# Designing a minibinder for Polynucleobacter ClpP

The target was the protease subunit of the ATP-dependent protease ClpP from Polynucleobacter.

Target sequence: MRIEGVINADTLQKIQRELLGWKNQDPIPAGLIVLLNSPGGNGEIAMQIGRLLRQKNAQAFVTGHCESACVFILAGGVVRAAKTGTVGVHAGRLTITSRDGEIIKEIDASQSLENSFKLTSFNSMVNQYLFEMGIRNGLIDVMLSYKSKQTYKLTEMEMLEFGIVGFDNEYLRKRGDLFALLPKSERINRIQLYNRTLSVPKLCSSQSNDAFIKCYESVLLGKIPL

Starting binder sequence: MLSKEELDELIKELAEELKDANSPEKIEKGFELIDKAIEGMSEEEIQEFLNRLFFFAFQLLDSSEPGVGEVIILIVASAIENAQ

Backbone model:
């Protein structure tokens, strides 16, 4: 699955349609892989997307840039991968919605302590979301206090300290349990699993999204000879 | 206990070893080094160690797109080891 461009209601609708086509499969090692390249957009929609991806145990990888509201989608991944310098924040790239469901405006932190009531409600929503996603304190403060219209790129230390890159420990336990449930005739030791796993880029990297996932599963299950 | 800086240097060395592991012997050596490094760590400390290992290993990938599986693989392999 690719999430590219400005995050809006059309983005969410597209993702919902793609997930309806993504049927429940037998326990598979790869799962849902999400590739991110987005400048941001609607923050509430991004958090809805992030919750939806979390429910599918999505693995999120930044292939280009992931800025502002895109960070909420990245946070939804049970695996979160990005290179240093690809995750950023913009002042005013967060969009809030009124109680009536109308988009009020992107929040411009350089102008907007006077909109403090709407910002307070939105901050509470974001703080709860980031806590649920296992993101550590400080990220929201950087996102809201940065006053330049230039993209601020998170440092290596900030990415590690906020936990915006990493994986959910509950997901790792579930992955271990899935391999333990394999039939005895299909069980492999950790060295065999690691060898198969390291072969995936060589055997599968020419494949696109769904074909890559099928190739990856086949390699891990020993259906493709090394 | 190693300092934060010493631990990061160890993690970077481990990431390089695992990236270039192309034989069962090198892979087993990499897992032995991980097992020694996490010995005596709490569950939270192990989680932080693995997150940092993942981060640094991902930086070494020469990928803009489909190297994605390789990084997931390093994480899954480490997780299976720690699930015992």
């Amino acid at each position: 699955m690719r999430i590219e461009g400005v995050i809006n209601a059309d983005t969410l609708q597209k993702i919902q349609r793609e997930l309806l086509g993504w049927k429940n499969q037998d326990p598979i090692p790869a799962g849902l892989i999400v590739l991110l390249n987005s400048p941001g957009g609607n923050g509430e929609i991004a958090m809805q997307i992030g919750r939806l991806l979390r429910q599918k145990n999505a693995q999120a990888f930044v292939t280009g840039h992931c800025e502002s509201a895109c960070v909420f989608i990245l946070a939804g991944g049970v695996v979160r991968a990005a290179k240093t310098g690809t995750v950023g924040v913009h002042a005013g790239r967060l969009t809030i919605t009124s109680r009536d469901g109308e988009i009020i405006k992107e929040i411009d932190a350089s102008q907007s302590l006077e909109n403090s009531f709407k910002l307070t409600s939105f901050n509470s929503m974001v703080n709860q979301y980031l806590f649920e996603m296992g993101i550590r304190n400080g990220l929201i403060d950087v996102m809201l206090s940065y006053k330049s219209k230039q993209t601020y790129k998170l440092t290596e230390m900030e990415m590690l300290e906020f936990g915006i890159v990493g994986f959910d420990n509950e997901y790792l336990r579930k992955r271990g349990d899935l391999f333990a449930l394999l039939p005895k005739s299909e069980r492999i030791n950790r060295i065999q699993l690691y060898n198969r796993t390291l072969s995936v880029p060589k055997l599968c990297s020419s494949q696109s999204n769904d074909a890559f996932i099928k190739c990856y599963e086949s390699v891990l299950l020993g259906k493709i000879p090394l | 206990m190693l300092s934060k800086e010493e631990l990061d240097e160890l993690i970077k060395e481990l990431a390089e070893e695992l990236k270039d592991a192309n034989s069962p012997e090198k892979i087993e050596k990499g897992f032995e080094l991980i097992d020694k490094a996490i010995e005596g760590m709490s569950e939270e400390e192990i989680q932080e160690f693995l997150n940092r290992l993942f981060f640094f290993a991902f930086q070494l990938l020469d990928s803009s797109e489909p190297g994605v599986g390789e990084v997931i693989i390093l994480i899954v392999a480490s997780a299976i080891e720690n699930a015992q």

All structures and binding effects described here were inferred by computation, not measured.

## The end of helix 4

The first candidate, with I to V at binder position 75 and N to D at position 82, was flagged as probably tighter than the starting design. Neither original residue had a steady contact. V75 now grazed target Y194, while D82 formed a salt bridge with target R190. The charge pairing may have helped, but the mutations were not tested separately. This became the working design.

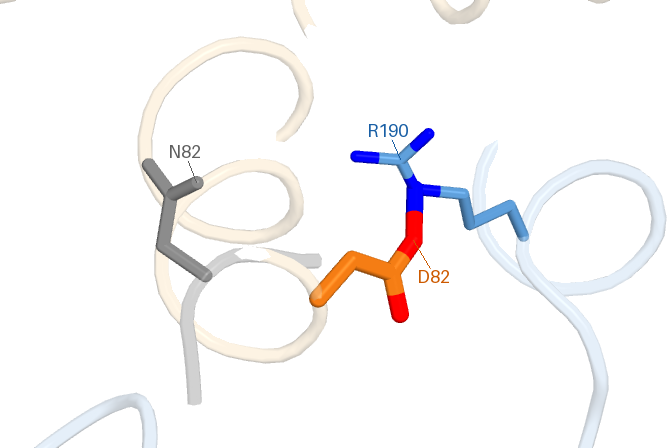
N to D at position 82 beside target R190, with the old side chain gray, the new one orange and the target blue. Dashes in these pictures mark polar contacts in a single prediction; only those that persist from model to model count as bonds in the text.

For the candidate with E to Y at position 81, predicted affinity held steady. The glutamate had only brushed target G176, whereas the tyrosine lay against G176 and A180. Covering these small residues apparently added little, and the mutation was set aside.

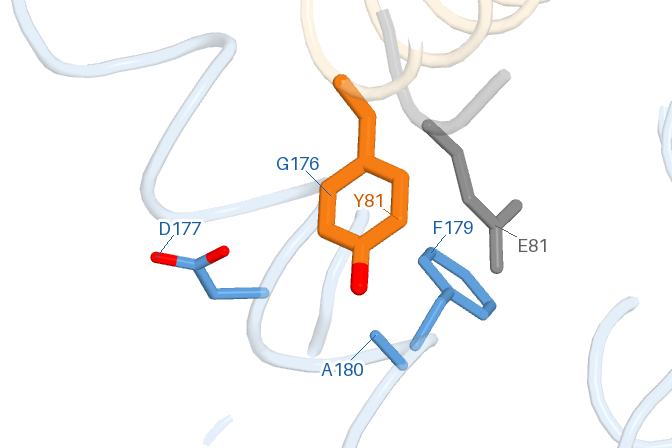
E to Y at position 81, with target G176, F179 and A180.

Combining E to R at position 48, in helix 3, with D to F at position 82 neither helped nor hurt modelled binding. The salt bridges from binder E48 to target R136 and from D82 to target R190 both disappeared, and F82 only skimmed target I188. Binder I73 also left target F167. A new bridge from binder E65 to target R2 may have compensated, but neither original bridge seemed indispensable. The working design was retained.

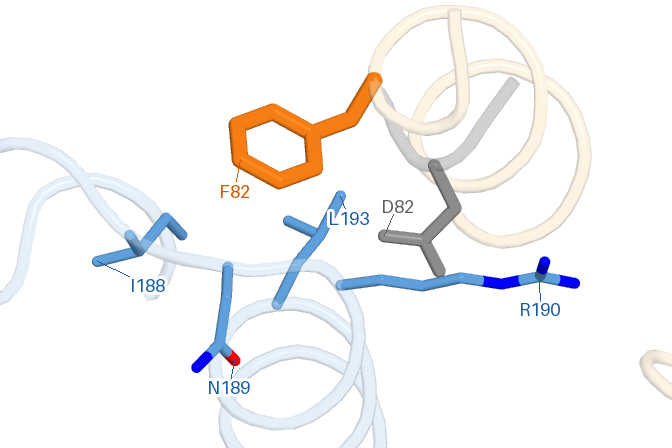
D to F at position 82, with target I188, R190 and L193.

## Helix 3 and the adjoining loop

With I to K at position 46, L to K at position 61 and V to Q at position 76, the binder's predicted hold loosened greatly. In the working design, I46 had no steady contact, the backbone of L61 hydrogen-bonded to target K83, and V76, in helix 4, rested on target F167. The candidate could not be placed reliably on the target, so no single mutation could be blamed. It was discarded.

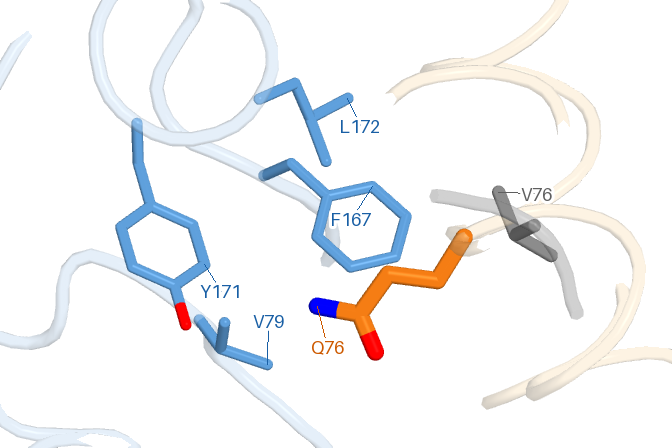
V to Q at position 76, overlaid on the working design's pose near target V79, F167 and L172.

With Q to R at position 59, S to Y at position 63 and D to E at position 82 in place, computed binding was far weaker than for the working design. Binder Q59 had hydrogen-bonded to the backbone of target A82 and T84, loop residue S63 had grazed target K83, and D82 had paired with target R190. No dependable pose emerged. A longer, positive arginine may have fitted poorly beside K83, though the other mutations clouded that inference. None was kept.

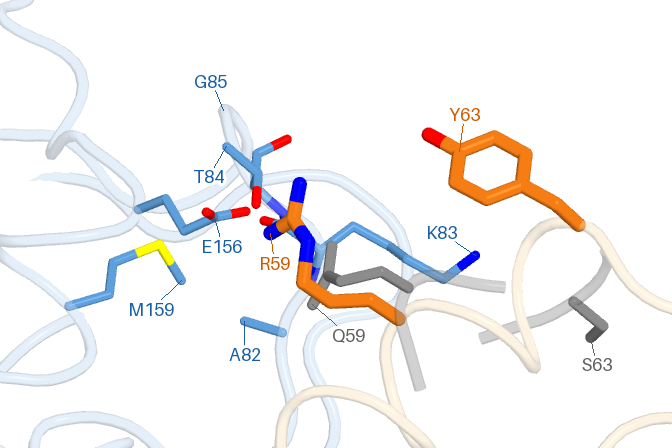
Q to R at position 59 and S to Y at position 63, overlaid on the working design's pose near target A82, K83 and T84.

With F to L at position 58 alone, predicted affinity fell sharply. Binder F58 had nestled against target F61, A81, A82 and K83, and the leucine candidate had no trustworthy pose. Because leucine is also hydrophobic, the site probably required the size and flat shape of the ring. F58 stayed.

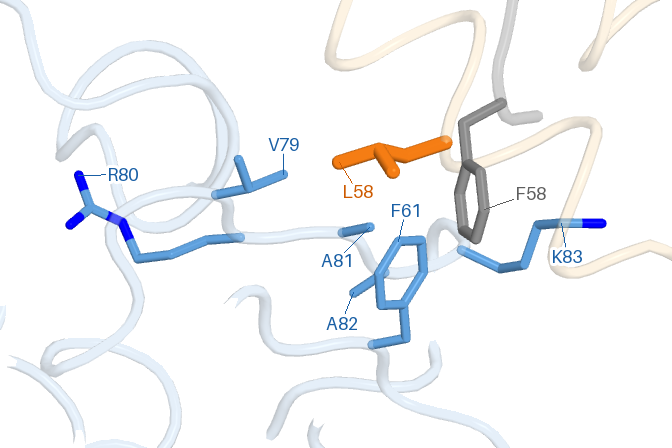
F to L at position 58, overlaid on the working design's pose near target F61, A81, A82 and K83.

A candidate with F to M at position 55 and F to W at position 58 was flagged as probably much looser than the working design. Binder F55 had covered target M159, L160, V165 and E156, near the site occupied by F58. Again the placement was uncertain. Flexible methionine might have filled its patch poorly, or tryptophan might have been too bulky. Both phenylalanines were retained.

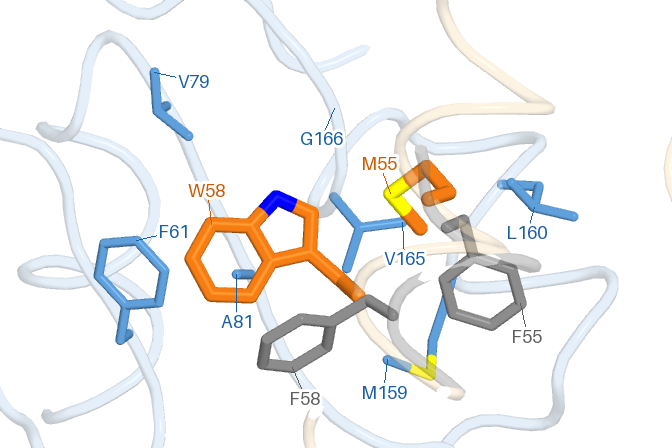
F to M at position 55 and F to W at position 58, overlaid on the working design's pose near target F61, A81, M159 and L160.

For P to R at position 66, modelled affinity declined steeply. This proline, in the loop between helices 3 and 4, had sat against target L35 and F61. The candidate gave no convincing pose and was dropped. Arginine plausibly both relaxed the loop and brought a charge to a nonpolar surface.

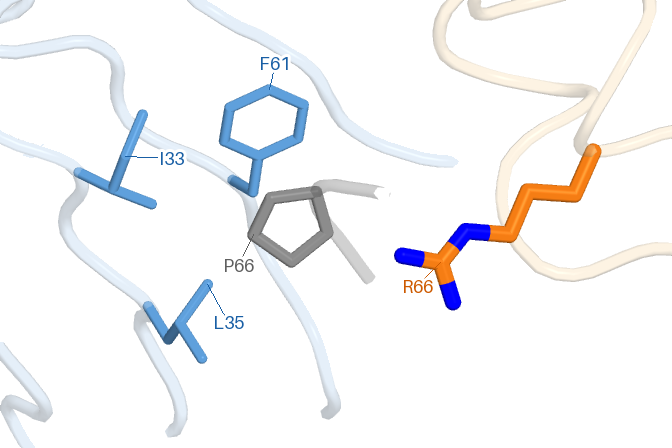
P to R at position 66, overlaid on the working design's pose near target I33, L35 and F61.

## The face of helix 4

The next candidate joined F to Q at position 56, E to Y at position 81 and D to N at position 82, which together helped predicted binding. In helix 3, F56 had brushed target E156 and L160, and Q56 brushed only E156. The pose shifted, and Y81 lay against target R190 and L193, where the glutamate had merely grazed G176. The restored N82 gave up the salt bridge to R190.

Tyrosine can stack against arginine and shelter leucine, but this mutation had been neutral alone, so the gain belonged to the combination. All three mutations entered the working design.

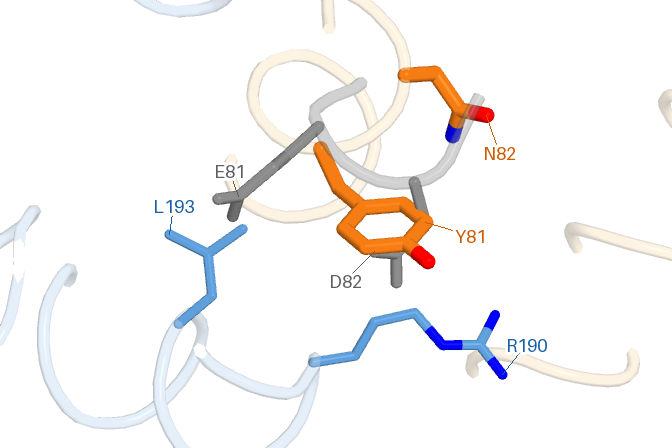
E to Y at position 81 and D to N at position 82, with target R190 and L193.

With V to Q at position 76 on its own, the computed hold on the target tightened markedly. Valine had rested on target F167. Glutamine kept that contact, reached target T197 and hydrogen-bonded to the target's Q59. The pose shifted again: binder L61 settled against target E217 and L220, and binder P24 met target I191, while binder F54 left target G166.

The longer side chain probably suited the site because it could pack with its stem while its amide found a polar partner. Although it had appeared earlier in a discarded combination, the mutation was now carried forward.

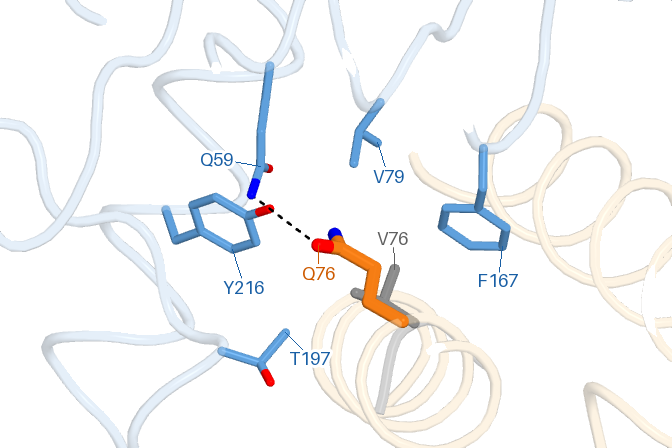
V to Q at position 76, with target Q59, F167 and T197.

With A to I at position 79, I to L at position 80 and A to Q at position 83 in place, predicted binding was much weaker than for the working design. I79 met target F167 and L172, and Q83 met L172, just as the alanines had. L80 kept target R175 and L193 but lost F179. Binder Q84 gained contacts with target F179 and I188, but binder R52 left target L160 and L61 left E217 and L220. The larger side chains may have propped the helix out of position. The candidate was rejected.

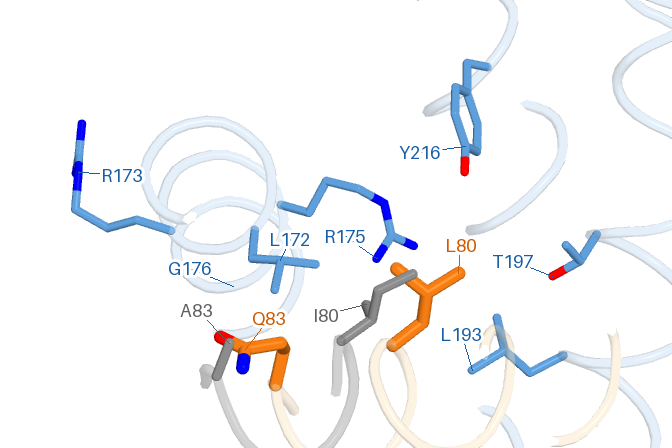
I to L at position 80 and A to Q at position 83, with target L172, R175 and L193.

## Helices 2 and 3

With M to K at position 41 and L to K at position 61, the expected affinity fell. Loop position 41 had no steady contact before or after. L61 had lain against target E217, L220 and L221, but lysine made no lasting contact, even with the acidic E217. Binder D62, G69 and E70 also lost their contacts with target L221, E217 and I213, respectively. The working design was unchanged.

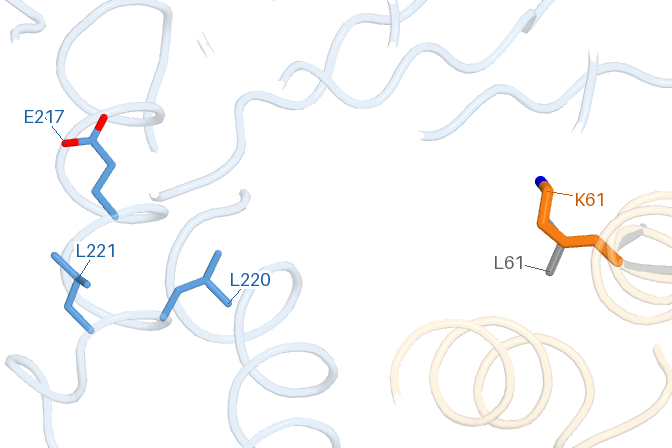
L to K at position 61, with target E217, L220 and L221.

The candidate with I to L at position 27, E to H at position 28 and Q to L at position 59 was flagged as probably far looser. In helix 2, I27 had packed against target I191 and Y194, and E28 had formed a salt bridge with target R190. Histidine lacks that negative charge, and a leucine side chain could not reproduce binder Q59's hydrogen bonds to target A82 and T84. With no reliable pose, the causes could not be separated, and all three were dropped.

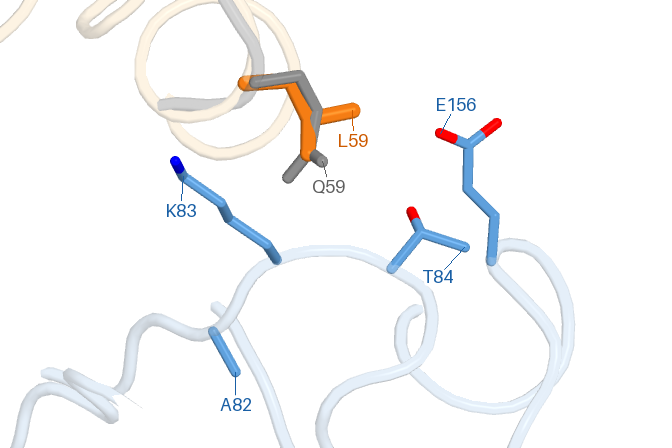
Q to L at position 59, with target A82, K83 and T84.

For F to Y at position 31, L to I at position 50 and I to V at position 72, predicted affinity declined sharply. Y31 kept the ring's contacts with target R190 and Y194 and added a hydrogen bond to the R190 backbone. I50 pressed more closely on target F167, while V72 lost a faint contact with target Y216. Binder N22 gained a hydrogen bond to Y194, but binder N51 left target G166 and L61 left E217 and L220. The new bonds apparently did not repay the lost packing, and the candidate was set aside.

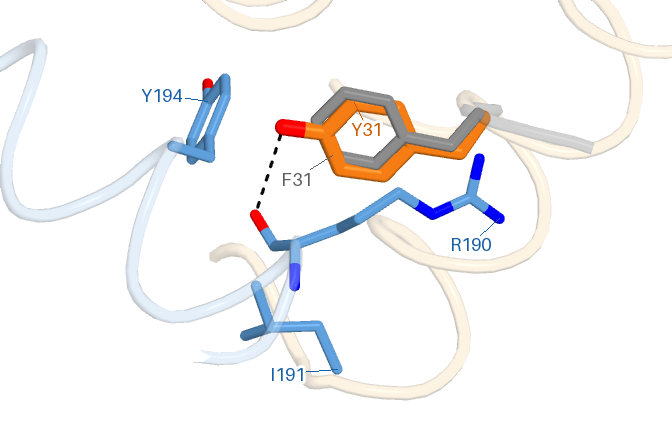
F to Y at position 31, with target R190, I191 and Y194.

Evaluated alone, L to K at position 61 hurt modelled binding. The contacts with target E217, L220 and L221 vanished again, as did those of binder D62, G69 and E70, although binder E28 gained one with target I191. The mutation thus needed no help from position 41 to do harm, probably because a charged side chain was a poor partner for the target's leucines. L61 was kept.

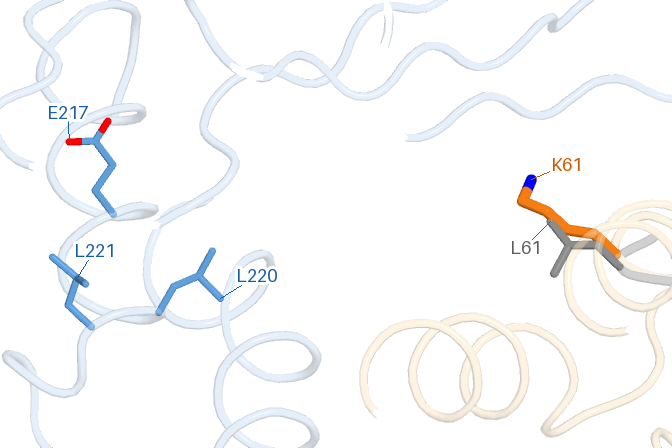
L to K at position 61 as a single mutation, with target E217, L220 and L221.

With I to K at position 46, the predicted hold loosened. Neither residue touched the target steadily, so direct contacts did not explain the result. Binder Q47 gained packing against target N169, while L61 lost its contacts, hinting at an indirect effect on helix 3. I46 stayed. Both this lysine and K61 may therefore have burdened the earlier combination with Q76, though that was built on a different design.

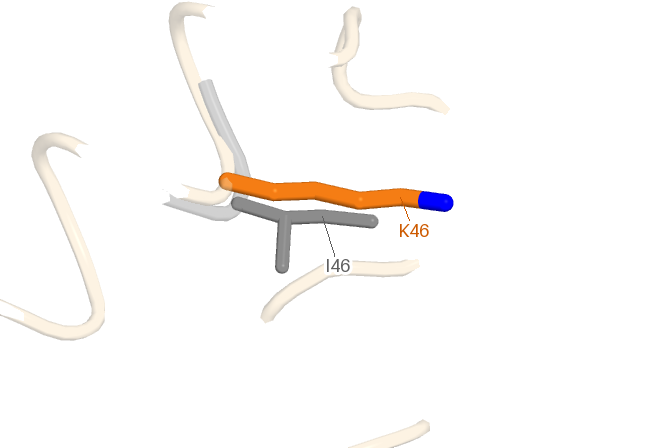
I to K at binder position 46, with no target residue close enough to be drawn.

## What the target wanted

The best design overall was the one that gained Q76, and it was predicted to bind far more tightly than the start. It carried F to Q at position 56, I to V at position 75, V to Q at position 76 and E to Y at position 81, with position 82 back at N.

Final binder sequence: MLSKEELDELIKELAEELKDANSPEKIEKGFELIDKAIEGMSEEEIQEFLNRLFFQAFQLLDSSEPGVGEVIILVQASAIYNAQ

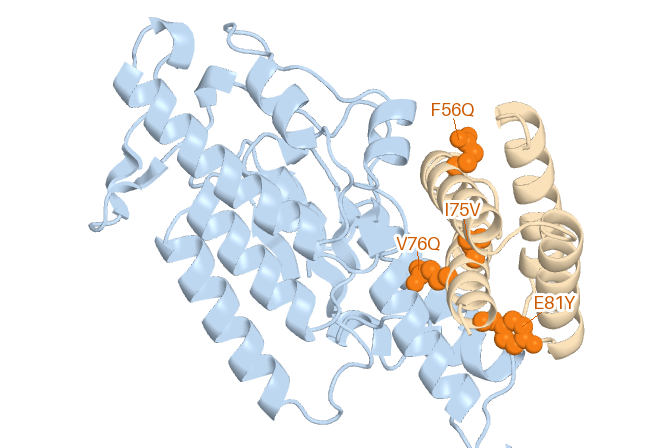
The final complex, with the target pale blue, the binder pale orange and side chains that differ from the start as orange spheres.

The predictions favored an aromatic core on binder helix 3: F54 against target V79, A81 and F167, F55 over target M159 and L160, and especially F58 beside target F61. They also favored a hydrophobic L61 against target L220 and L221, and amides with polar partners, with binder Q59 at the backbone of target A82 and T84 and binder Q76 at target Q59.

On less direct evidence, they favored small alanines at binder positions 79 and 83 facing target L172, isoleucine at position 80, and nonpolar I27 and F31 against target Y194. Binder E28, D35 and Y81 surrounded target R190 in the final model, and no acid was needed at position 82.

The changes to avoid were leucine at position 58, arginine for P66, and lysine at position 46 or 61. Added hydrogen bonds or bulk brought no predicted benefit in candidates that lost established packing, most often that of binder L61.